A tryptophan sits among the nonpolar side chains at one part of this site on the target, a peptidoglycan domain protein, while arginines bring positive charge to other parts. Facing them is a helical minibinder of 92 residues. Every structure and binding change described here is computed, and none has been measured.

Target sequence: MDFDEAFERLIGHEGGFVDHPDDPGDATNWGITERVAREQGYTGQMRDMPRSTAREIYRRAYWQRARADQYDPAIGFQLFDAAVNHSIGTAIRFLQRAVGVADDGAVGPVTLQAIAAMPVPDVLARFNAERLEFYTELSTWPSFGKGWVRRVAGNLRYQAEDA

Starting binder: MSKEELKKEHIEALKEGYDVYVKLEKDPNNKKLLKKRDKVAKKLKKLLKQFKEFGAASEFFDLANMELYKFSTPGINIGDLMRIFEDAVLNR

The predicted pose of the binder on its target:
């Protein structure tokens, strides 16, 4: 799976344009905040952001920074999805916990060797378990837990397809 | 200082940092807010060092990520907010 397929999966999780009239700086389109869009060089109106612009923002800000393409494609997608939701550092910590190494958020030879030594389906089952455990700790679980669980459930179906 | 006291200080510093972040988004060149941002960042870096002394560096980041979810609104990207936090405490 390359970035383009991973992007199509991710965008299926994300909502469309959202604006908060009482806070004009909070506009979001394609799941991209105005702050991220401006950092990545988009100068147009958030409502008018082209899908192709959103694709390149996700490629540069998340896929490339997470170095998602250095892993098995199934792992690369799950890491990319978590990076968008939690940050690259947190997604890496979930992966490190999944493979039983120090969860310092920095990928070095020890982390890469541990990932390579574990069957991909096992890595992903443990990775998604870490995401689920994280959500149970949130005080807003009663209000938003169903949405978070549905996202992980979708990613488990992708795991079954990819691994 | 106990680990529980460290957690309380961390949560308070995160709230302070978020408040400054929101204000700076509306007034980015405000020198008072920039100084407060730097003061809060310094406090957070000290807390990270103290969490590391307990062997709890990962917990420091998990707690930060969890607190950001309390401030989220529909459509907000928590990963982006967490990245800004990580950049501040890791000198990125």
């Amino acid at each position: 799976m390359d970035f383009d397929e991973a992007f199509e999966r991710l965008i299926g999780h994300e909502g469309g344009f959202v604006d908060h009239p009482d806070d004009p700086g909070d506009a979001t389109n394609w799941g991209i905040t105005e702050r991220v869009a401006r950092e990545q060089g988009y100068t147009g109106q958030m409502r008018d952001m082209p899908r192709s612009t959103a694709r390149e923002i996700y490629r540069r800000a998340y896929w490339q920074r997470a170095r998602a393409d250095q892993y098995d494609p199934a792992i690369g997608f799950q890491l990319f999805d978590a990076a968008v939701n939690h940050s690259i550092g947190t997604a890496i910590r979930f992966l490190q916990r999944a493979v039983g190494v120090a969860d310092d958020g920095a990928v070095g030879p020890v982390t890469l060797q541990a990932i390579a030594a574990m069957p991909v389906p096992d890595v992903l089952a443990r990775f998604n378990a870490e995401r689920l455990e994280f959500y149970t700790e949130l005080s807003t679980w009663p209000s938003f837990g169903k949405g978070w669980v549905r996202r992980v459930a979708g990613n488990l179906r992708y795991q079954a397809e990819d691994a | 200082m106990s680990k529980e006291e460290l957690k309380k200080e961390h949560i308070e510093a995160l709230k302070e940092g978020y408040d400054v972040y929101v204000k700076l988004e509306k007034d980015p060149n405000n020198k008072k807010l920039l100084k407060k941002r730097d003061k809060v960042a310094k406090k957070l870096k000290k807390l990270l060092k103290q969490f590391k002394e307990f062997g709890a560096a990962s917990e420091f980041f998990d707690l930060a990520n969890m607190e950001l979810y309390k401030f989220s609104t529909p459509g907000i990207n928590i990963g982006d907010l967490m990245r800004i936090f990580e950049d501040a405490v890791l000198n990125r």

Each trial makes substitutions in the current lead, the best-ranked binder so far, and is compared with it.

Q: Binder Y69, in helix 3, packs against target H86, F134, L138 and W148 and hydrogen bonds to the N85 backbone. Does Y69A help or harm binding?

A: It is predicted to help greatly, and this variant becomes the current lead. A69 touches only target L138, and the binder shifts: its S58 backbone and D62 engage target R93, and its N65 trades the target's H86 backbone for T90. The bulky ring may have prevented this arrangement.

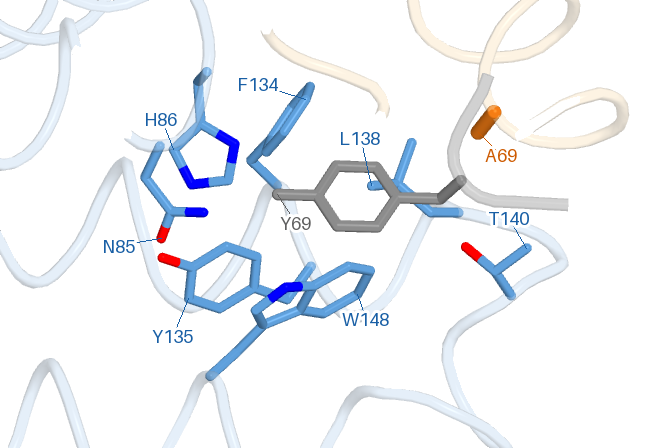
Y69A near target N85, H86, F134, L138 and W148, with the old side chain gray, the new one orange and target residues blue. The close-ups each come from a single predicted structure, whose polar contacts are dashed; the text goes by what most predictions agree on, which may be fewer bonds.

Q: Binder F61, in helix 3, rests on target R93, and binder loop residue T73 hydrogen bonds to target D23. What do F61D and T73H do for binding?

A: They severely impair predicted binding, and no reliable pose emerges. Either lost contact could be responsible.

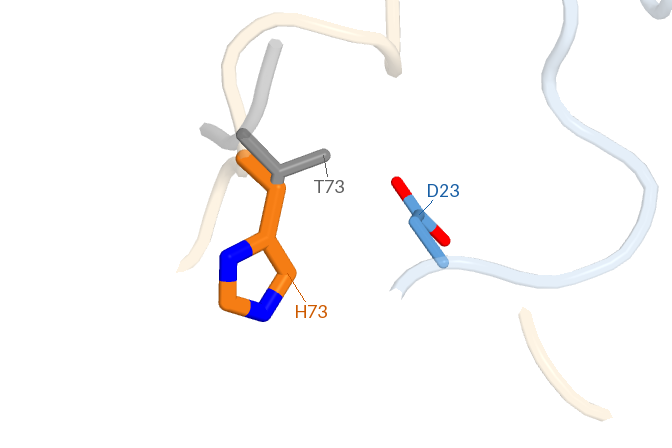
T73H near target D23, overlaid on the earlier design's pose.

Q: Binder E86, in helix 4, hydrogen bonds to target S87 and the backbone of G89 and T90. How would E86N change engagement?

A: Modelled engagement weakens sharply, leaving the placement uncertain. A carboxylate suits the exposed backbone NH groups at the start of a target helix, and the shorter, neutral asparagine probably cannot replace it.

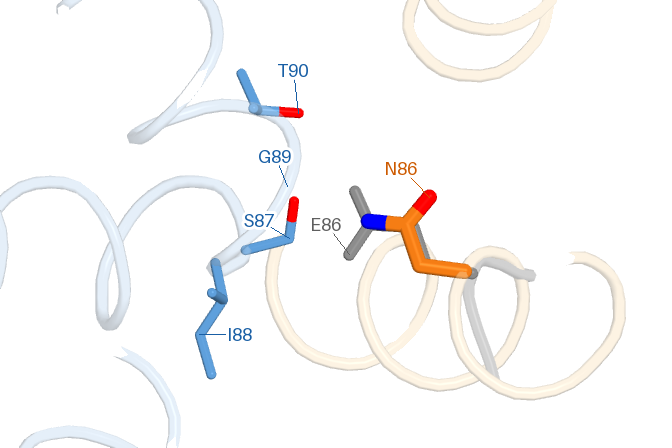
E86N near target S87, G89 and T90, overlaid on the earlier design's pose.

Q: In binder helix 3, S58 hydrogen bonds to target R93, R97 and D103, while D62 forms salt bridges with both arginines. Do S58M and D62H help or harm?

A: They are predicted to do great harm, with no dependable pose. Together they probably dismantle this polar network, though their shares cannot be separated.

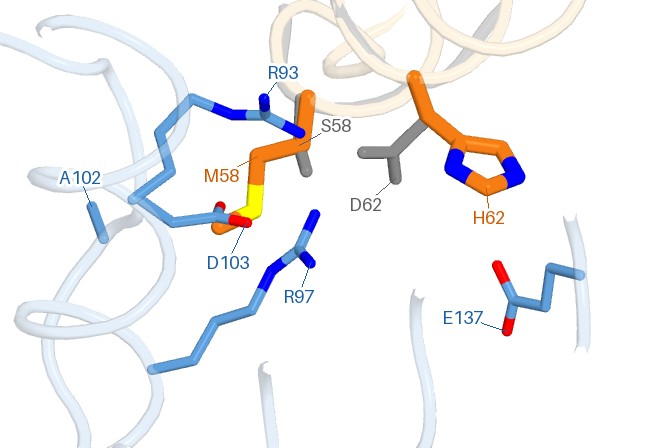
S58M and D62H near target R93, R97 and D103, overlaid on the earlier design's pose.

Q: Binder F61 lays its ring against target R93. What does F61L do for binding?

A: It badly impairs computed binding, and the binder has no clear placement. Leucine is also hydrophobic, so the ring's flat face may be what suits the arginine.

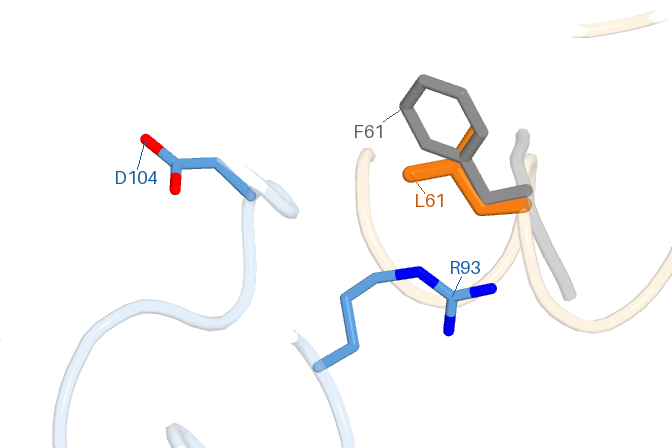
F61L near target R93 and D104.

Q: Binder D62 pairs with target R93 and R97. How would D62E change engagement?

A: Predicted engagement is far weaker, with no trustworthy pose. The charge is unchanged, which suggests that the extra methylene misplaces the carboxylate.

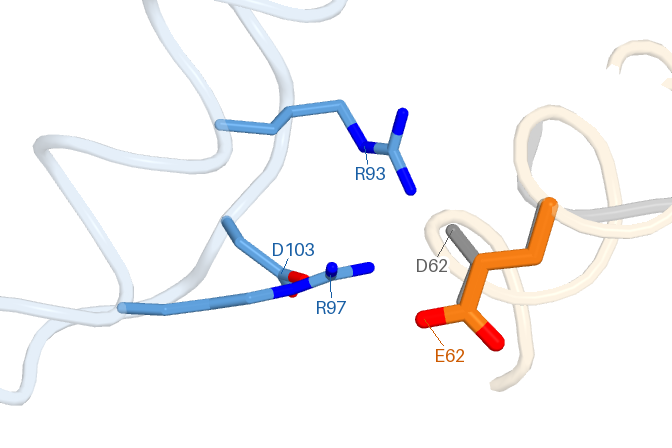
D62E near target R93 and R97, overlaid on the earlier design's pose.

Q: Binder I84, in helix 4, leans on target R35. Does I84D help or harm?

A: It harms predicted binding. D84 forms a salt bridge with target R35 but also sits near E39. Repulsion from that acid and the loss of nonpolar packing may outweigh the new attraction.

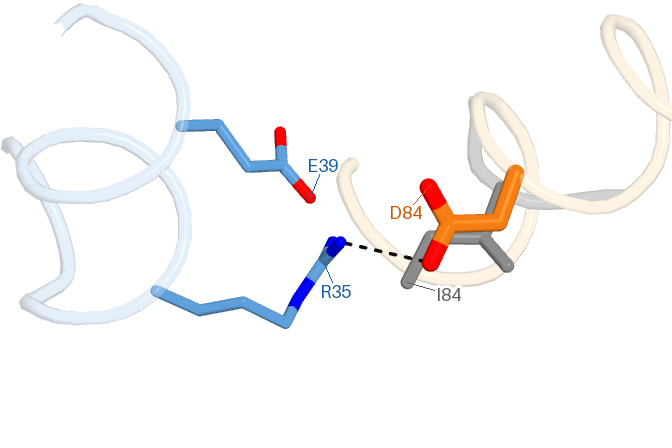
I84D near target R35 and E39.

Q: Binder F61 and D62 both meet target R93, and D62 also reaches R97. What do F61D and D62E do for binding?

A: They greatly impair modelled binding and leave the pose unresolved. D62E was very costly alone, so this says little about F61D.

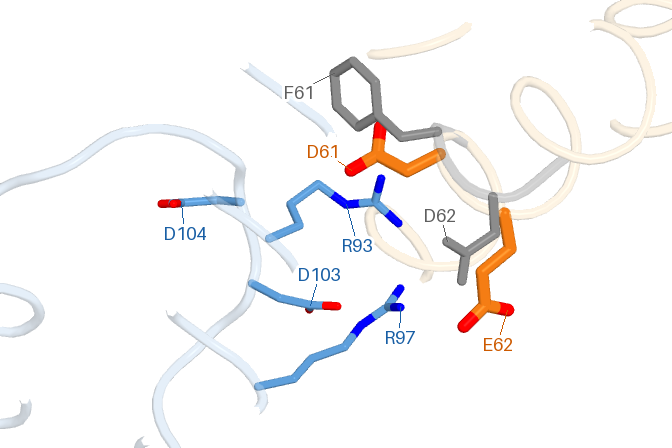
F61D and D62E near target R93 and R97, overlaid on the earlier design's pose.

Q: Binder A69 touches target L138. How would A69V change engagement?

A: Computed engagement drops steeply, without a convincing pose. Valine branches close to the backbone and may fit this helix poorly. Size alone is no explanation, since the larger tyrosine allowed a defined pose.

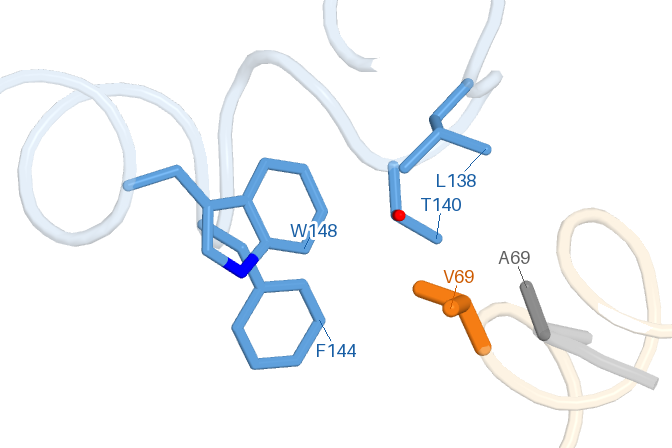
A69V near target L138, T140, F144 and W148.

Q: Binder A57, in helix 3, has no consistent target contact, and I78, in helix 4, grazes target N85 and H86. Do A57I and I78L help or harm?

A: They are predicted to help, and both join the current lead. I57 packs against target D104 and L78 against target L138, while binder R92 gains a hydrogen bond to the target's G105 backbone. Added packing is a plausible cause, but neither substitution can be credited alone.

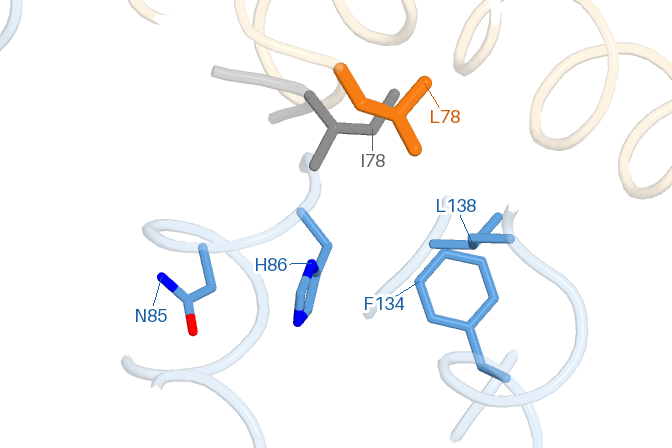
I78L near target N85, H86, F134 and L138.

Q: Binder F61 now contacts target R93 and D104, while binder A69 only brushes target L138, S139 and T140. What do F61W and A69E do for binding?

A: They impair predicted binding. W61 still meets target R93, and E69 hydrogen bonds to target S139 and T140. However, the binder's S58 backbone and D62 lose their links to R93, which pairs with binder E86 instead. That rearrangement may cost more than the new bonds return, and either substitution could drive it.

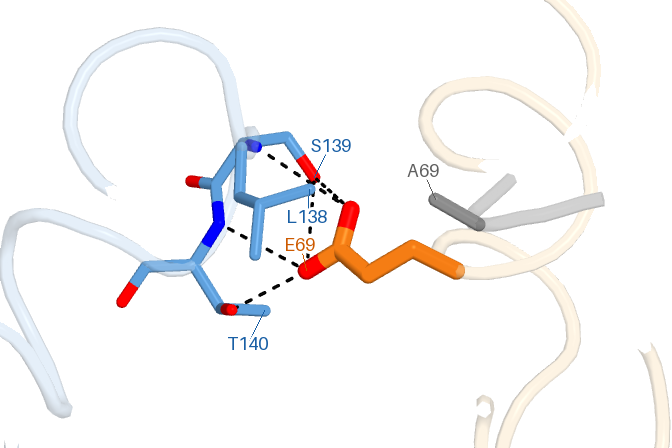
A69E near target L138, S139 and T140.

Q: Binder E86 hydrogen bonds to target S87, G89 and T90. How would E86Q change engagement?

A: Engagement is expected to weaken greatly, and no firm pose is found. Glutamine matches glutamate in length, so the negative charge seems to matter.

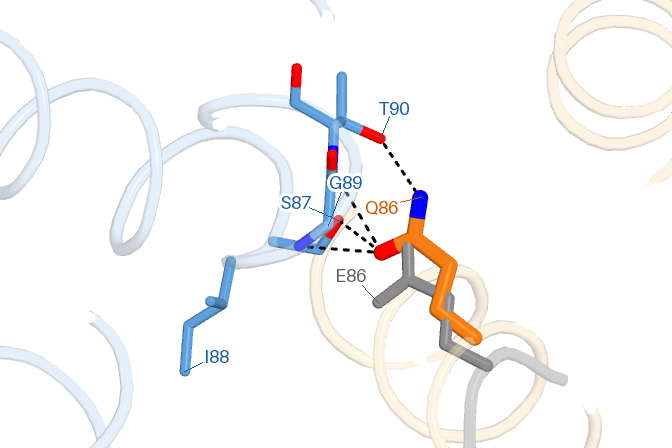
E86Q near target S87, G89 and T90.

Q: Binder D62 bridges target R93 and R97. Does D62Y help or harm?

A: It severely harms modelled binding, leaving the placement in doubt. A large neutral ring cannot form salt bridges and may also crowd the arginines.

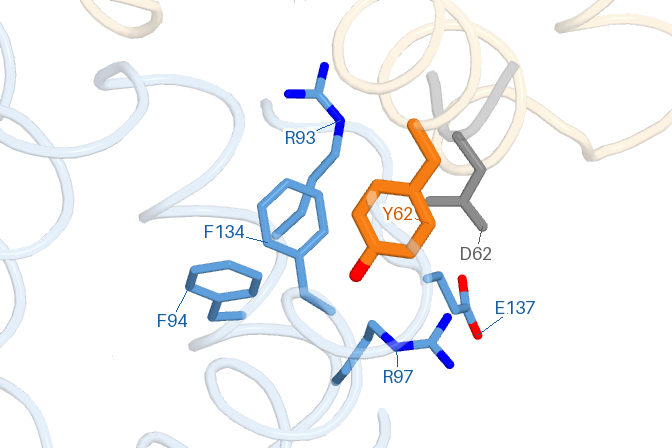
D62Y near target R93, F94 and R97.

Q: Binder S72, in the loop after helix 3, makes only glancing contact with target T140. What does S72I do for binding?

A: It improves predicted binding and is carried into the current lead. I72 nestles against target T140, F144 and W148, probably covering aromatic surface that serine left unused. The backbones of binder A69 and G79 gain hydrogen bonds to target T140 and N85, respectively, and binder L78 moves from target L138 to F134.

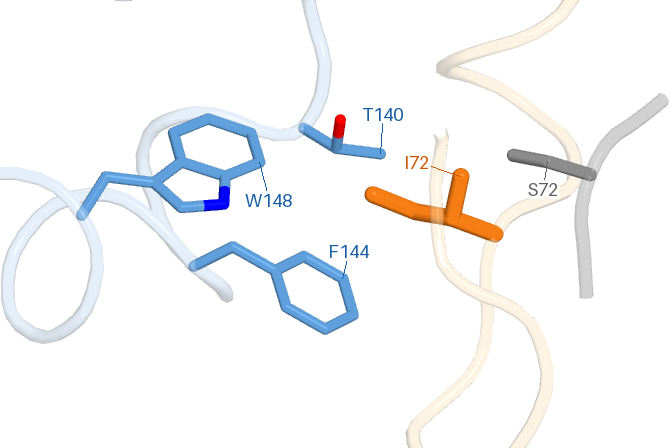
S72I near target T140, F144 and W148.

Q: Binder G75, in the same loop, skims target H20, D26, T28 and T33. How would G75L change engagement?

A: Computed engagement is about unchanged, so the current lead keeps glycine. L75 packs against target V18 and H20, but binder Y21 loses its hydrogen bond to target R35, and the effects may cancel.

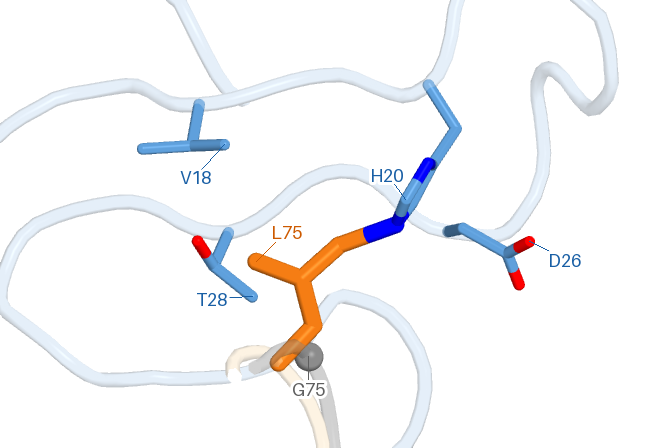
G75L near target V18, H20, D26 and T28.

Q: Binder E86 now hydrogen bonds to target S87 and the G89 backbone. Does E86Y help or harm?

A: The predicted harm is large. Y86 makes no lasting target contact, and binder Y21 and E25 lose some contact with target R35. As with asparagine and glutamine, the missing carboxylate is the likely cause.

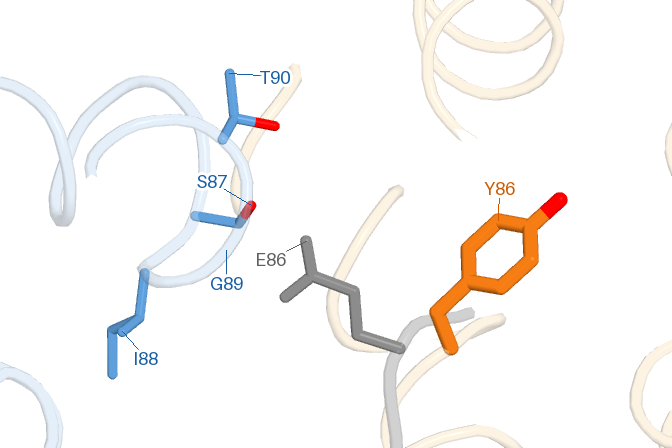
E86Y near target S87, G89 and T90.

Q: In binder helix 3, D62 pairs with target R93 and R97, and M66 lightly touches target E137 and L138. What do D62Q and M66T do for binding?

A: They strongly impair modelled binding, and no credible pose results. Lost salt bridges would fit the other results at position 62, though M66T may contribute.

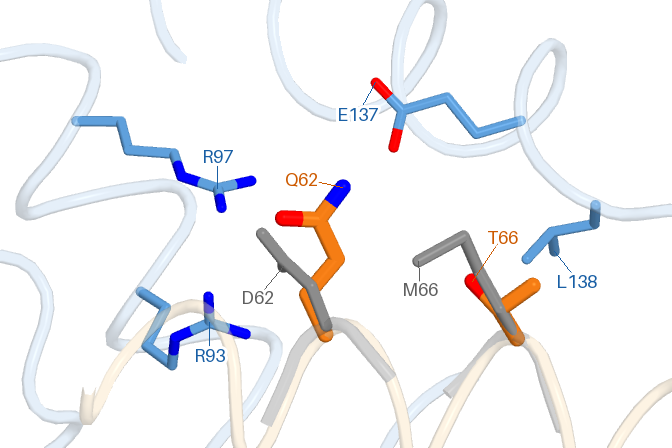
D62Q and M66T near target R93, R97, E137 and L138, overlaid on the earlier design's pose.

The best design of the series carries A57I, Y69A, S72I and I78L. It has a confidently modelled interface and ranks far above the start in predicted binding.

Final binder: MSKEELKKEHIEALKEGYDVYVKLEKDPNNKKLLKKRDKVAKKLKKLLKQFKEFGAISEFFDLANMELAKFITPGINLGDLMRIFEDAVLNR

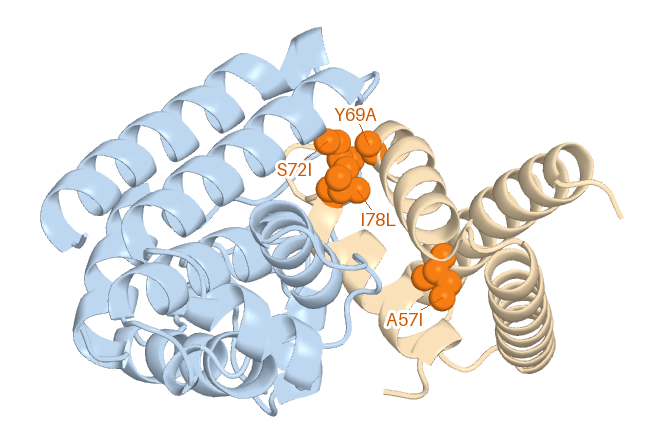
The final complex, with the target pale blue, the binder pale orange and side chains that differ from the start as orange spheres.

Against this target, the predictions favor two precisely placed acids on the binder: D62, pairing with target R93 and R97, and E86, meeting target S87 and the G89 backbone. They also favor phenylalanine at binder position 61 against R93, with binder S58 supporting the polar network nearby. On the nonpolar side, they prefer a small alanine at binder position 69 and an isoleucine at 72 that reaches target F144 and W148. Binder I57 and L78 are favored as a pair.

The predictions argue against lengthening or neutralizing binder D62, removing the charge of E86, swapping F61 for leucine, placing tyrosine or valine at 69, or putting aspartate at 84 near target E39. New contacts appear most useful when they leave the network around target R93 intact.